An exposed stretch of beta sheet poses an awkward chemical problem. Its backbone offers hydrogen bonds that demand precise geometry, while its side chains mix greasy and polar groups, and a binder has to pay for any water it displaces. The site here was such a surface, flanked by a helix and loops, on a DUF2249 domain-containing protein from Myxococcia.

The target sequence, possibly a single domain of the protein: MELDIRIVPPREKHPAIFRTFDALGAGEAFTLINDHDPFPLRRQFEATRPGQFQWTYVEVGPVVWRVLIAKSAA

The starting nanobody: QVQLQESGGGLVQAGGSLRLSCAASGGTSSINVMGWFRQAPGKEREFVAASFWRVGFTYYADSVRGRFTISRDNAKNTVYLEMNSLKPEDTAVYYCAATTSRYIRSLSAESFDFWGQGTQVTVSS

Predicted starting complex, target first:
Amino acid sequence: MELDIRIVPPREKHPAIFRTFDALGAGEAFTLINDHDPFPLRRQFEATRPGQFQWTYVEVGPVVWRVLIAKSAA
Amino acid sequence: QVQLQESGGGLVQAGGSLRLSCAASGGTSSINVMGWFRQAPGKEREFVAASFWRVGFTYYADSVRGRFTISRDNAKNTVYLEMNSLKPEDTAVYYCAATTSRYIRSLSAESFDFWGQGTQVTVSS
């Protein structure tokens, strides 16, 4: 499953990302697609959902950034 | 301490298939990602495939997508790499690798903490 936030209005990016993550079952994942390094988003995940996710850069720019964001299995 | 052991390498003709195995032992409950890298003569180790052990997900390098399949046997703490439609450019030493990290900055060798000894795969034309 992919979530391409390049086409999402700025105010809606954060809500869309966290809704997508919160709707995942344990052991499920989505790929976030962005036009720049989403490092600030990772810090938000660390602050609000510590220990509940895995974050893996699978494409690292410079034009397209892809991050696999997974919900930890219990 | 996590220990990894590969097997299954060998010589095969182009278009053929091989299956690699990697058995993990030691603190295997802490592994988050386990996968395969390869290194051809004169080149750096490059990512091939990964199995995300705590999630039901696999990921492949573009050069092998559709030809290679990574799989896992939970009962044996073993991952496999089924390599099909092999090409001479797949010739390399294949390494099993693992990490306990939940944060992976790239699918590159520096992100993985534990390594096997390597197994040679040679694809002849």
């Amino acid at each position: 499953m992919e979530l391409d936030i390049r086409i999402v209005p700025p105010r809606e990016k954060h809500p869309a990302i966290f809704r997508t993550f919160d709707a995942l079952g344990a052991g499920e994942a989505f790929t976030l697609i962005n036009d720049h390094d989403p490092f600030p988003l990772r810090r938000q995940f660390e602050a609000t959902r510590p220990g509940q996710f895995q974050w893996t850069y699978v494409e690292v720019g410079p034009v397209v950034w892809r991050v696999l964001i997974a919900k930890s299995a219990a | 301490q996590v220990q990894l052991q590969e097997s299954g390498g060998g010589l095969v003709q182009a278009g053929g298939s091989l299956r690699l195995s990697c058995a993990a032992s030691g603190g295997t409950s802490s592994i988050n990602v386990m996968g395969w890298f390869r290194q051809a003569p004169g080149k750096e180790r490059e990512f091939v495939a990964a199995s995300f052990w705590r999630v039901g997900f696999t990921y492949y390098a573009d050069s092998v997508r559709g030809r290679f399949t990574i799989s896992r046997d939970n009962a044996k703490n073993t991952v496999y790499l089924e390599m099909n439609s092999l090409k001479p450019e797949d010739t390399a030493v294949y390494y099993c690798a693992a990490t306990t990290s939940r944060y992976i900055r790239s699918l590159s060798a520096e992100s993985f903490d534990f390594w096997g000894q390597g197994t040679q795969v040679t694809v002849s034309s």

Every structure and binding outcome here was computed, and none was measured. Nanobody residues are numbered sequentially, without an antibody scheme. The starting design met the target mainly through its CDR2 and CDR3 loops, and each round applied scripted swaps to the running best.

Round 1 changed glycine 56 to serine in CDR2. The glycine had made a backbone-to-backbone hydrogen bond with the target's Gly27. Predicted binding was improved, and the swap was kept. Ser56 only grazed Gly27, but the binder's Arg54 now rested against the target's Gln54. A less flexible residue may have settled the loop differently, though the contacts give no clear explanation.

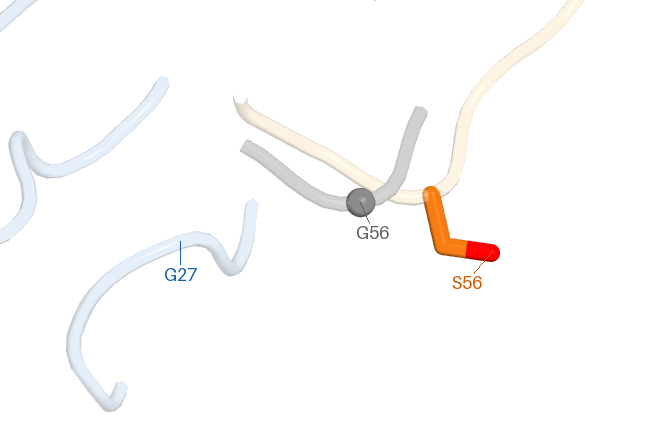
Glycine 56 to serine near the target's Gly27, with the old side chain gray, the new one orange and target residues blue. Only one of the repeated predictions is pictured each time, with dashes for its possible hydrogen bonds; the discussion ignores those that don't recur across predictions.

Round 2 swapped phenylalanine 52 to tryptophan, at a CDR2 position that lay on the target's Thr56 and Leu68. This was predicted to improve binding and became the running best. Trp52 kept those contacts, reached Val58 and hydrogen-bonded to Thr56. The broader ring, with its NH donor, probably suited a patch that combines hydrocarbon with a hydroxyl.

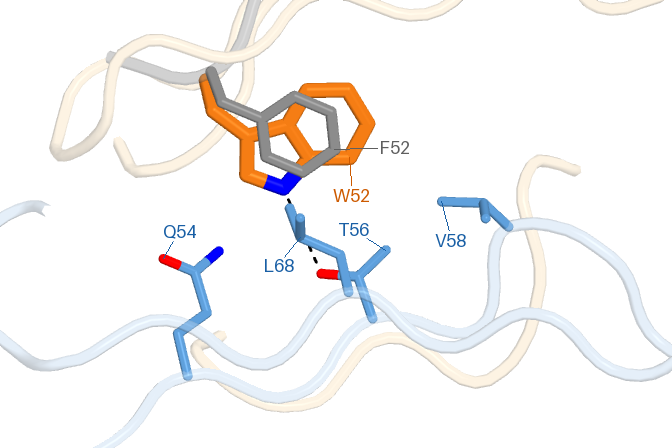
Phenylalanine 52 to tryptophan, with the target's Gln54, Thr56, Val58 and Leu68.

Round 3 combined asparagine 32 to phenylalanine in CDR1 with serine 101 to arginine and serine 106 to leucine in CDR3. Asn32 had brushed the target's Gln54, Ser101 had no steady partner, and Ser106 had skimmed Tyr57 and Val60. Together the swaps improved predicted binding, and all were carried forward.

Phe32 packed on Gln54, and Arg101 formed a backbone hydrogen bond to it. Leu106 covered the target's Thr56 and Val58 and paired its backbone with Tyr57. Nearby, the binder's Arg102 traded packing on Gln54 for Gly51 and a hydrogen bond to the Phe53 backbone, and its Tyr103 reached Glu46. The binder's Trp52 lost its hydrogen bond and Leu107 its packing on Val58. Fuller coverage of the strand plausibly outweighed these losses, but no single swap can take the credit.

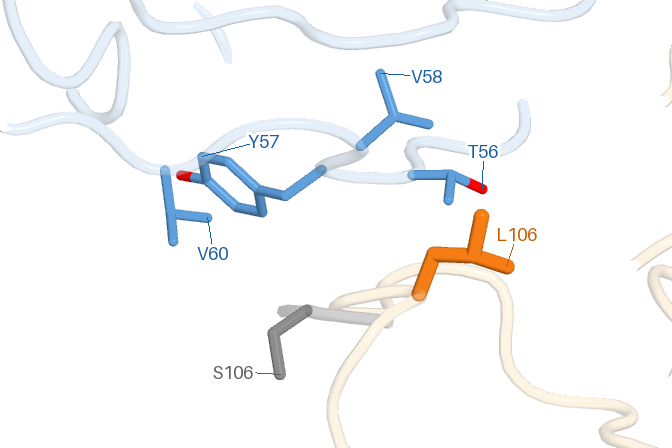
Serine 106 to leucine, with the target's Thr56, Tyr57, Val58 and Val60.

In round 4 the swap was tyrosine 59 to lysine, replacing a CDR2 ring that sat on the target's Val58. Predicted binding was sharply reduced, and the running best stood. The nanobody could no longer be placed with confidence, so its contacts are unknown. A flexible, charged chain may be a poor cover for a valine.

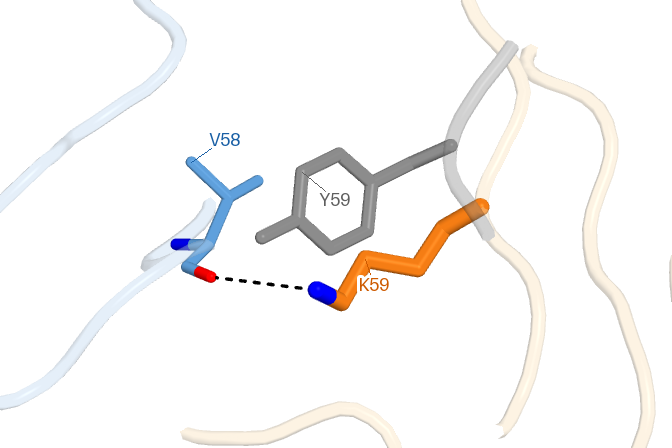
Tyrosine 59 to lysine beside the target's Val58.

Round 5 took arginine 105 to glycine in CDR3, where the arginine had leaned on the target's Tyr57. The swap was predicted to impair binding severely and was dropped. No reliable pose emerged. Glycine offers nothing to pack against the ring, and it may also have loosened a stretch of loop that pairs with the target's backbone.

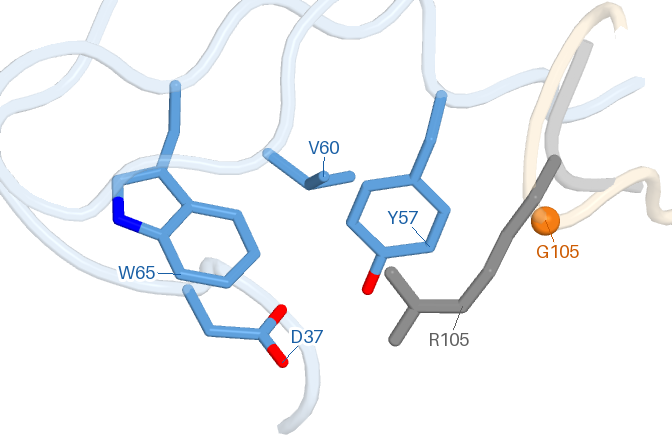
Arginine 105 to glycine, with the target's Asp37, Tyr57, Val60 and Trp65.

Round 6 tried valine 55 to glutamine, at a CDR2 position that nestled against the target's Gly27. Predicted binding fell steeply, so the valine stayed. The pose shifted, leaving Gln55 in only faint contact with Gly27 and Ala73. The binder's Tyr103 gained hydrogen bonds and its Phe57 reached Ala70, but Trp52 came off Thr56 and Val58, and Arg101 lost its bond to Gln54. A longer, polar side chain apparently fitted this close approach poorly.

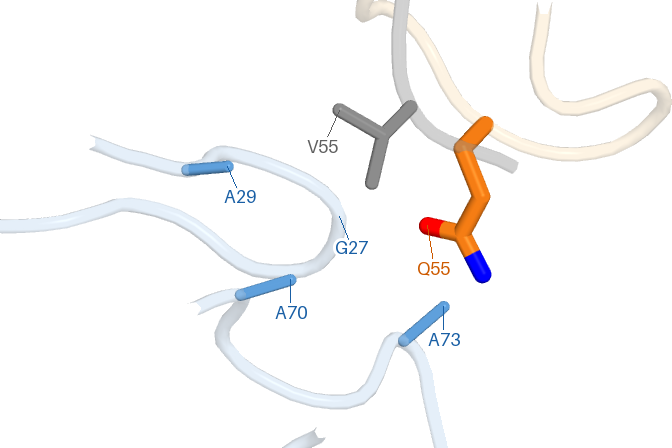
Valine 55 to glutamine, with the target's Gly27, Ala29, Ala70 and Ala73.

Round 7 changed phenylalanine 57 to asparagine in CDR2, where the ring had packed on the target's Leu68. Here predicted binding was improved, giving a new running best. Asn57 still touched Leu68, and the binder's Val55 spread onto Glu28 and Ala29. Trimming the side chain may have let the loop sit closer, a reminder that a hydrophobic target residue does not always need a large hydrophobic partner.

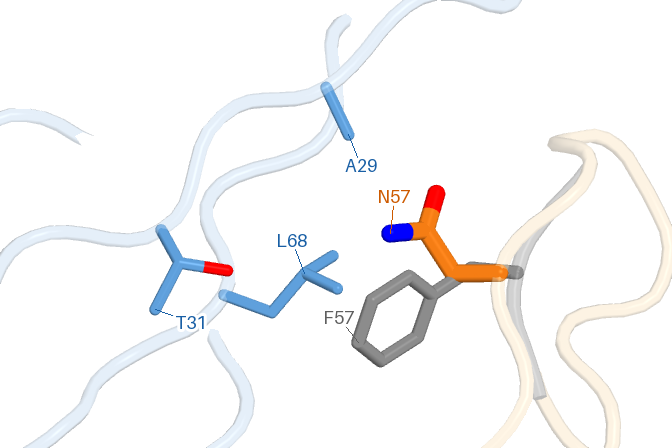
Phenylalanine 57 to asparagine, with the target's Ala29, Thr31 and Leu68.

Round 8 brought together tryptophan 52 to tyrosine, arginine 102 to leucine and leucine 106 to serine. Trp52 had covered the target's Thr56, Val58 and Leu68, while Leu106 shared the first two and paired with Tyr57. Arg102 had touched Gly51 and hydrogen-bonded to Ser72 and the backbones of Phe53 and Trp55. The set was predicted to impair binding greatly and was discarded. With no trustworthy pose, blame cannot be divided, although the swaps removed both packing surface and hydrogen-bond donors.

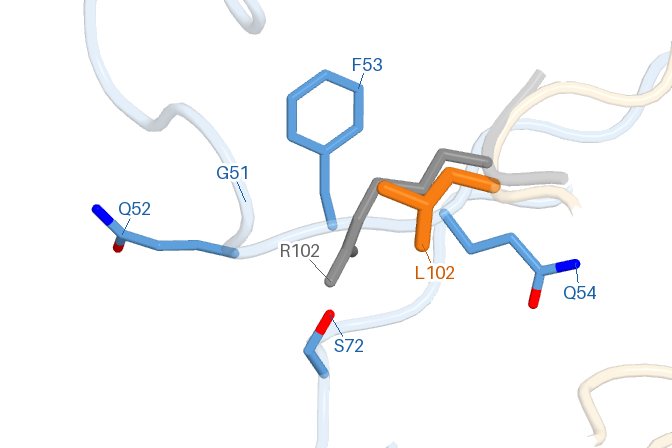
Arginine 102 to leucine, with the target's Gly51, Gln52, Phe53, Gln54 and Ser72.

Round 9 made the swaps asparagine 57 to valine, tyrosine 59 to valine and isoleucine 104 to leucine. The first two positions had touched the target's Leu68 and Val58, respectively. Ile104, in CDR3, had packed on Thr56 and paired its backbone with Trp55 and Tyr57. Predicted binding was much reduced, and none was kept. The complex was too uncertain to interpret. Losing the tyrosine ring could have mattered, as could losing isoleucine's preference for a strand conformation.

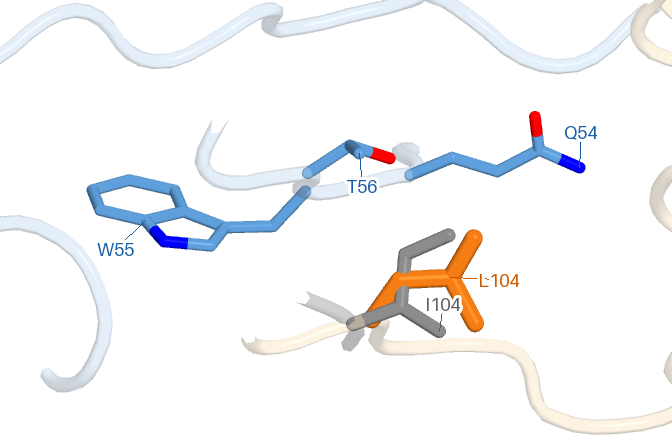
Isoleucine 104 to leucine, with the target's Gln54, Trp55 and Thr56.

Round 10 swapped arginine 102 to tryptophan alone, at the position that engaged the target's Gly51, Phe53, Trp55 and Ser72. This was predicted to weaken binding greatly, and the arginine remained. Trp102 kept the backbone pairing with Trp55 and packed on Glu46, Phe53 and Trp55, but the hydrogen bonds to Phe53 and Ser72 vanished. The binder's Tyr103 left Glu46 and Phe53 and picked up Tyr57. The bulky ring seems to have crowded its neighbor while giving up arginine's polar contacts.

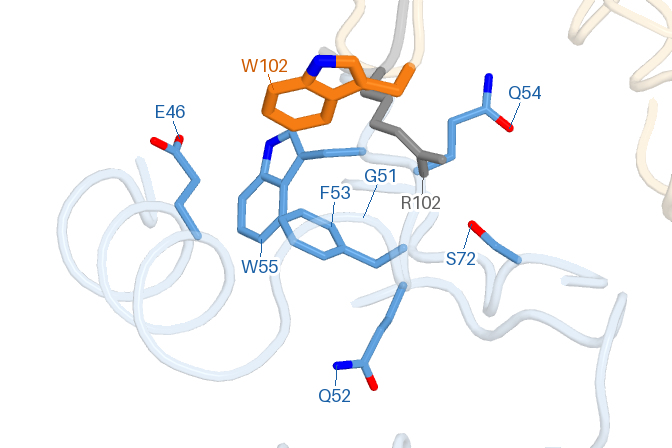
Arginine 102 to tryptophan, with target residues including Glu46, Gly51, Phe53, Trp55 and Ser72.

Round 11 altered CDR2 with arginine 54 to threonine, valine 55 to glutamate and tyrosine 59 to phenylalanine. Arg54 had just reached the target's Gly27, Val55 had lain across Gly27, Glu28 and Ala29, and Tyr59 had rested on Val58. Predicted binding dropped heavily, leaving the running best in place. The model settled on no dependable arrangement. Putting a negative charge beside Glu28 is one suspect, but the other swaps could have contributed.

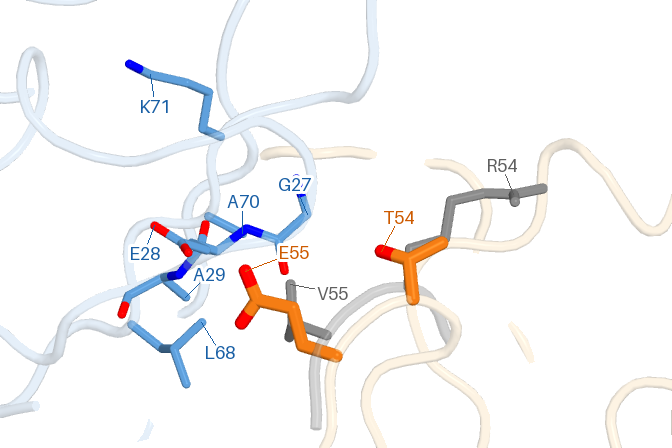
Valine 55 to glutamate and arginine 54 to threonine, laid onto the earlier pose, with target residues including Gly27, Glu28 and Ala29.

Round 12 tested arginine 102 to lysine, keeping the charge of the residue that touched the target's Gly51 and bonded to Phe53, Trp55 and Ser72. Predicted binding was reduced, and the swap was set aside. Lys102 retained the Trp55 pairing and made a backbone hydrogen bond to Gln54, but lost the other contacts. Charge alone appears insufficient, perhaps because arginine's flat, forked tip can bridge acceptors that lysine's amine cannot.

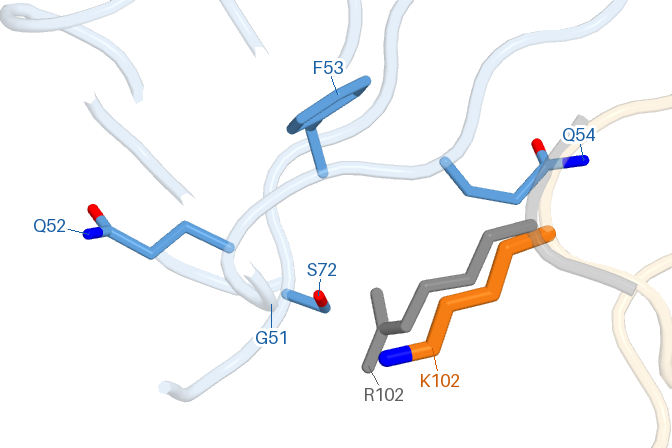
Arginine 102 to lysine, with the target's Gly51, Gln52, Phe53, Gln54 and Ser72.

Round 13 changed phenylalanine 32 to histidine, at the CDR1 position that packed on the target's Gln54. The result was a large fall in predicted binding, so Phe32 was retained. His32 still lay on Gln54, but the binder's Arg101 lost its bond to that residue and Val55 withdrew from Glu28 and Ala29. The smaller, more polar ring may have supported the neighboring loops less well.

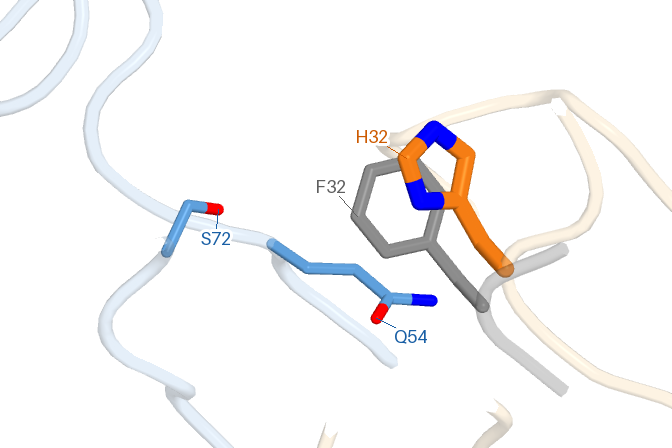
Phenylalanine 32 to histidine, with the target's Gln54 and Ser72.

In round 14 came tyrosine 103 to histidine. This CDR3 ring had spanned the target's Phe53 and Trp55 and the helix residues Arg42 and Glu46. The swap was predicted to impair binding markedly and was not kept. His103 stayed on the aromatic residues and hydrogen-bonded to the Trp55 backbone, but lost the helix. Contacts from the binder's Val55, Arg101 and Arg102 also slipped. Histidine was probably too short to bridge helix and sheet.

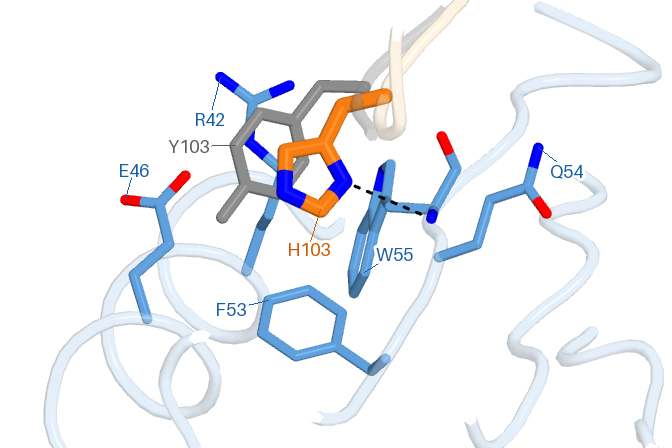
Tyrosine 103 to histidine, with the target's Arg42, Glu46, Phe53, Gln54 and Trp55.

Round 15 paired arginine 105 to isoleucine with leucine 107 to arginine, both in CDR3. Arg105 had packed on the target's Tyr57, and Leu107 had only glanced off Val58. The pair was predicted to improve binding and joined the running best. The new residues made the same contacts as the old, leaving the gain unexplained. Isoleucine might favor the strand shape while arginine tolerates an exposed position, but neither was tested alone.

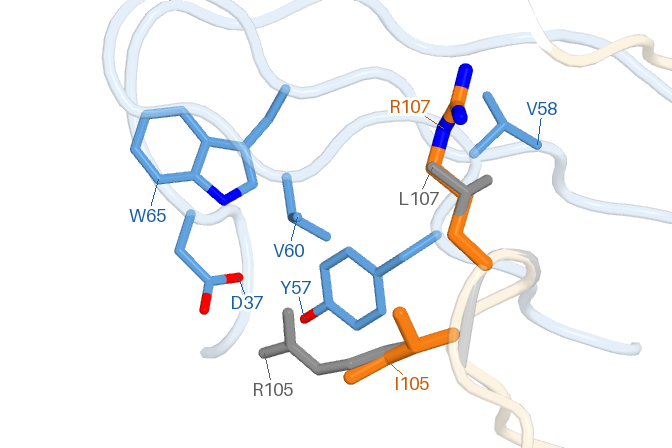
Arginine 105 to isoleucine and leucine 107 to arginine, with the target's Asp37, Tyr57, Val58, Val60 and Trp65.

Round 16 swapped asparagine 57 to arginine, over the target's Leu68, which the asparagine had touched. Predicted binding was strongly reduced, and Asn57 stayed. Arg57 still packed on Leu68, while the binder's Arg102 gained contact with Gln54 and Arg101 lost its bond there. These small shifts hardly explain the drop, though a long, charged chain may sit badly where asparagine had outdone phenylalanine.

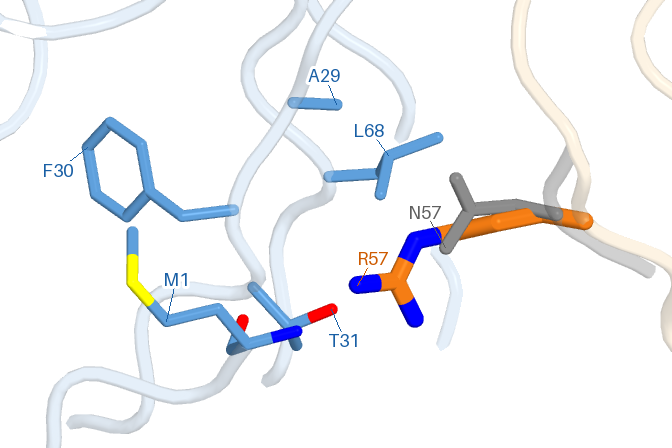
Asparagine 57 to arginine, with the target's Met1, Ala29, Phe30, Thr31 and Leu68.

Round 17 combined arginine 102 to valine with arginine 107 to isoleucine. Arg102 had engaged the target's Gly51, Phe53, Trp55 and Ser72, whereas Arg107 had merely brushed Val58. Predicted binding was reduced, and both arginines were kept. Val102 held only the backbone pairing with Trp55, and Ile107 found no steady partner. The lost contacts at 102 are a plausible cause, although the second swap prevents a clean verdict.

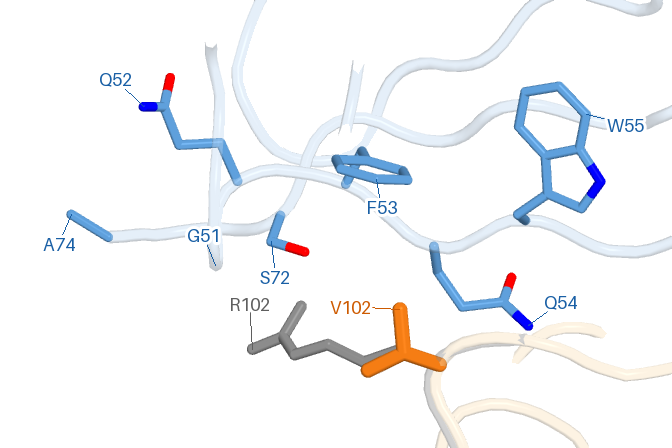
Arginine 102 to valine, with target residues including Gly51, Phe53, Trp55 and Ser72.

The best design overall was the one from round 15, which had a confidently modelled interface and far better predicted binding than the start. It carried the new residues Phe32, Trp52, Ser56, Asn57, Arg101, Ile105, Leu106 and Arg107.

Its sequence: QVQLQESGGGLVQAGGSLRLSCAASGGTSSIFVMGWFRQAPGKEREFVAASWWRVSNTYYADSVRGRFTISRDNAKNTVYLEMNSLKPEDTAVYYCAATTRRYIILRSAESFDFWGQGTQVTVSS

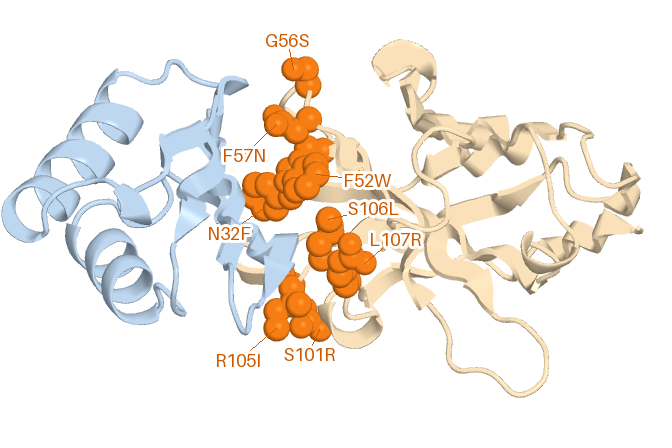
The final complex, with the target pale blue, the binder pale orange and side chains that differ from the start as orange spheres.

For this target, the predictions favor a CDR3 that runs along the strand at Trp55 and Tyr57, pairing backbones through binder positions 102, 104 and 106. They favor arginine at 102 to reach the Phe53 backbone and Ser72, and tyrosine at 103 to bridge sheet and helix. Aliphatic side chains at 104 to 106 cover the target's Thr56, Tyr57 and Val58, though their individual merits were not isolated.

Around that core, the predictions favor tryptophan at binder position 52 over the Thr56, Val58 and Leu68 patch, and phenylalanine at 32 against Gln54. Tyrosine at 59 both packs on Val58 and, in the final model, hydrogen-bonds to its backbone. Compact residues suit the rest of the CDR2 contact, with valine at 55, serine at 56 and asparagine at 57. The computed results argue against long polar or charged chains at 55 and 57, lysine at 59, histidine at 32 or 103, glycine at 105, and giving up the arginine at 102, even for lysine.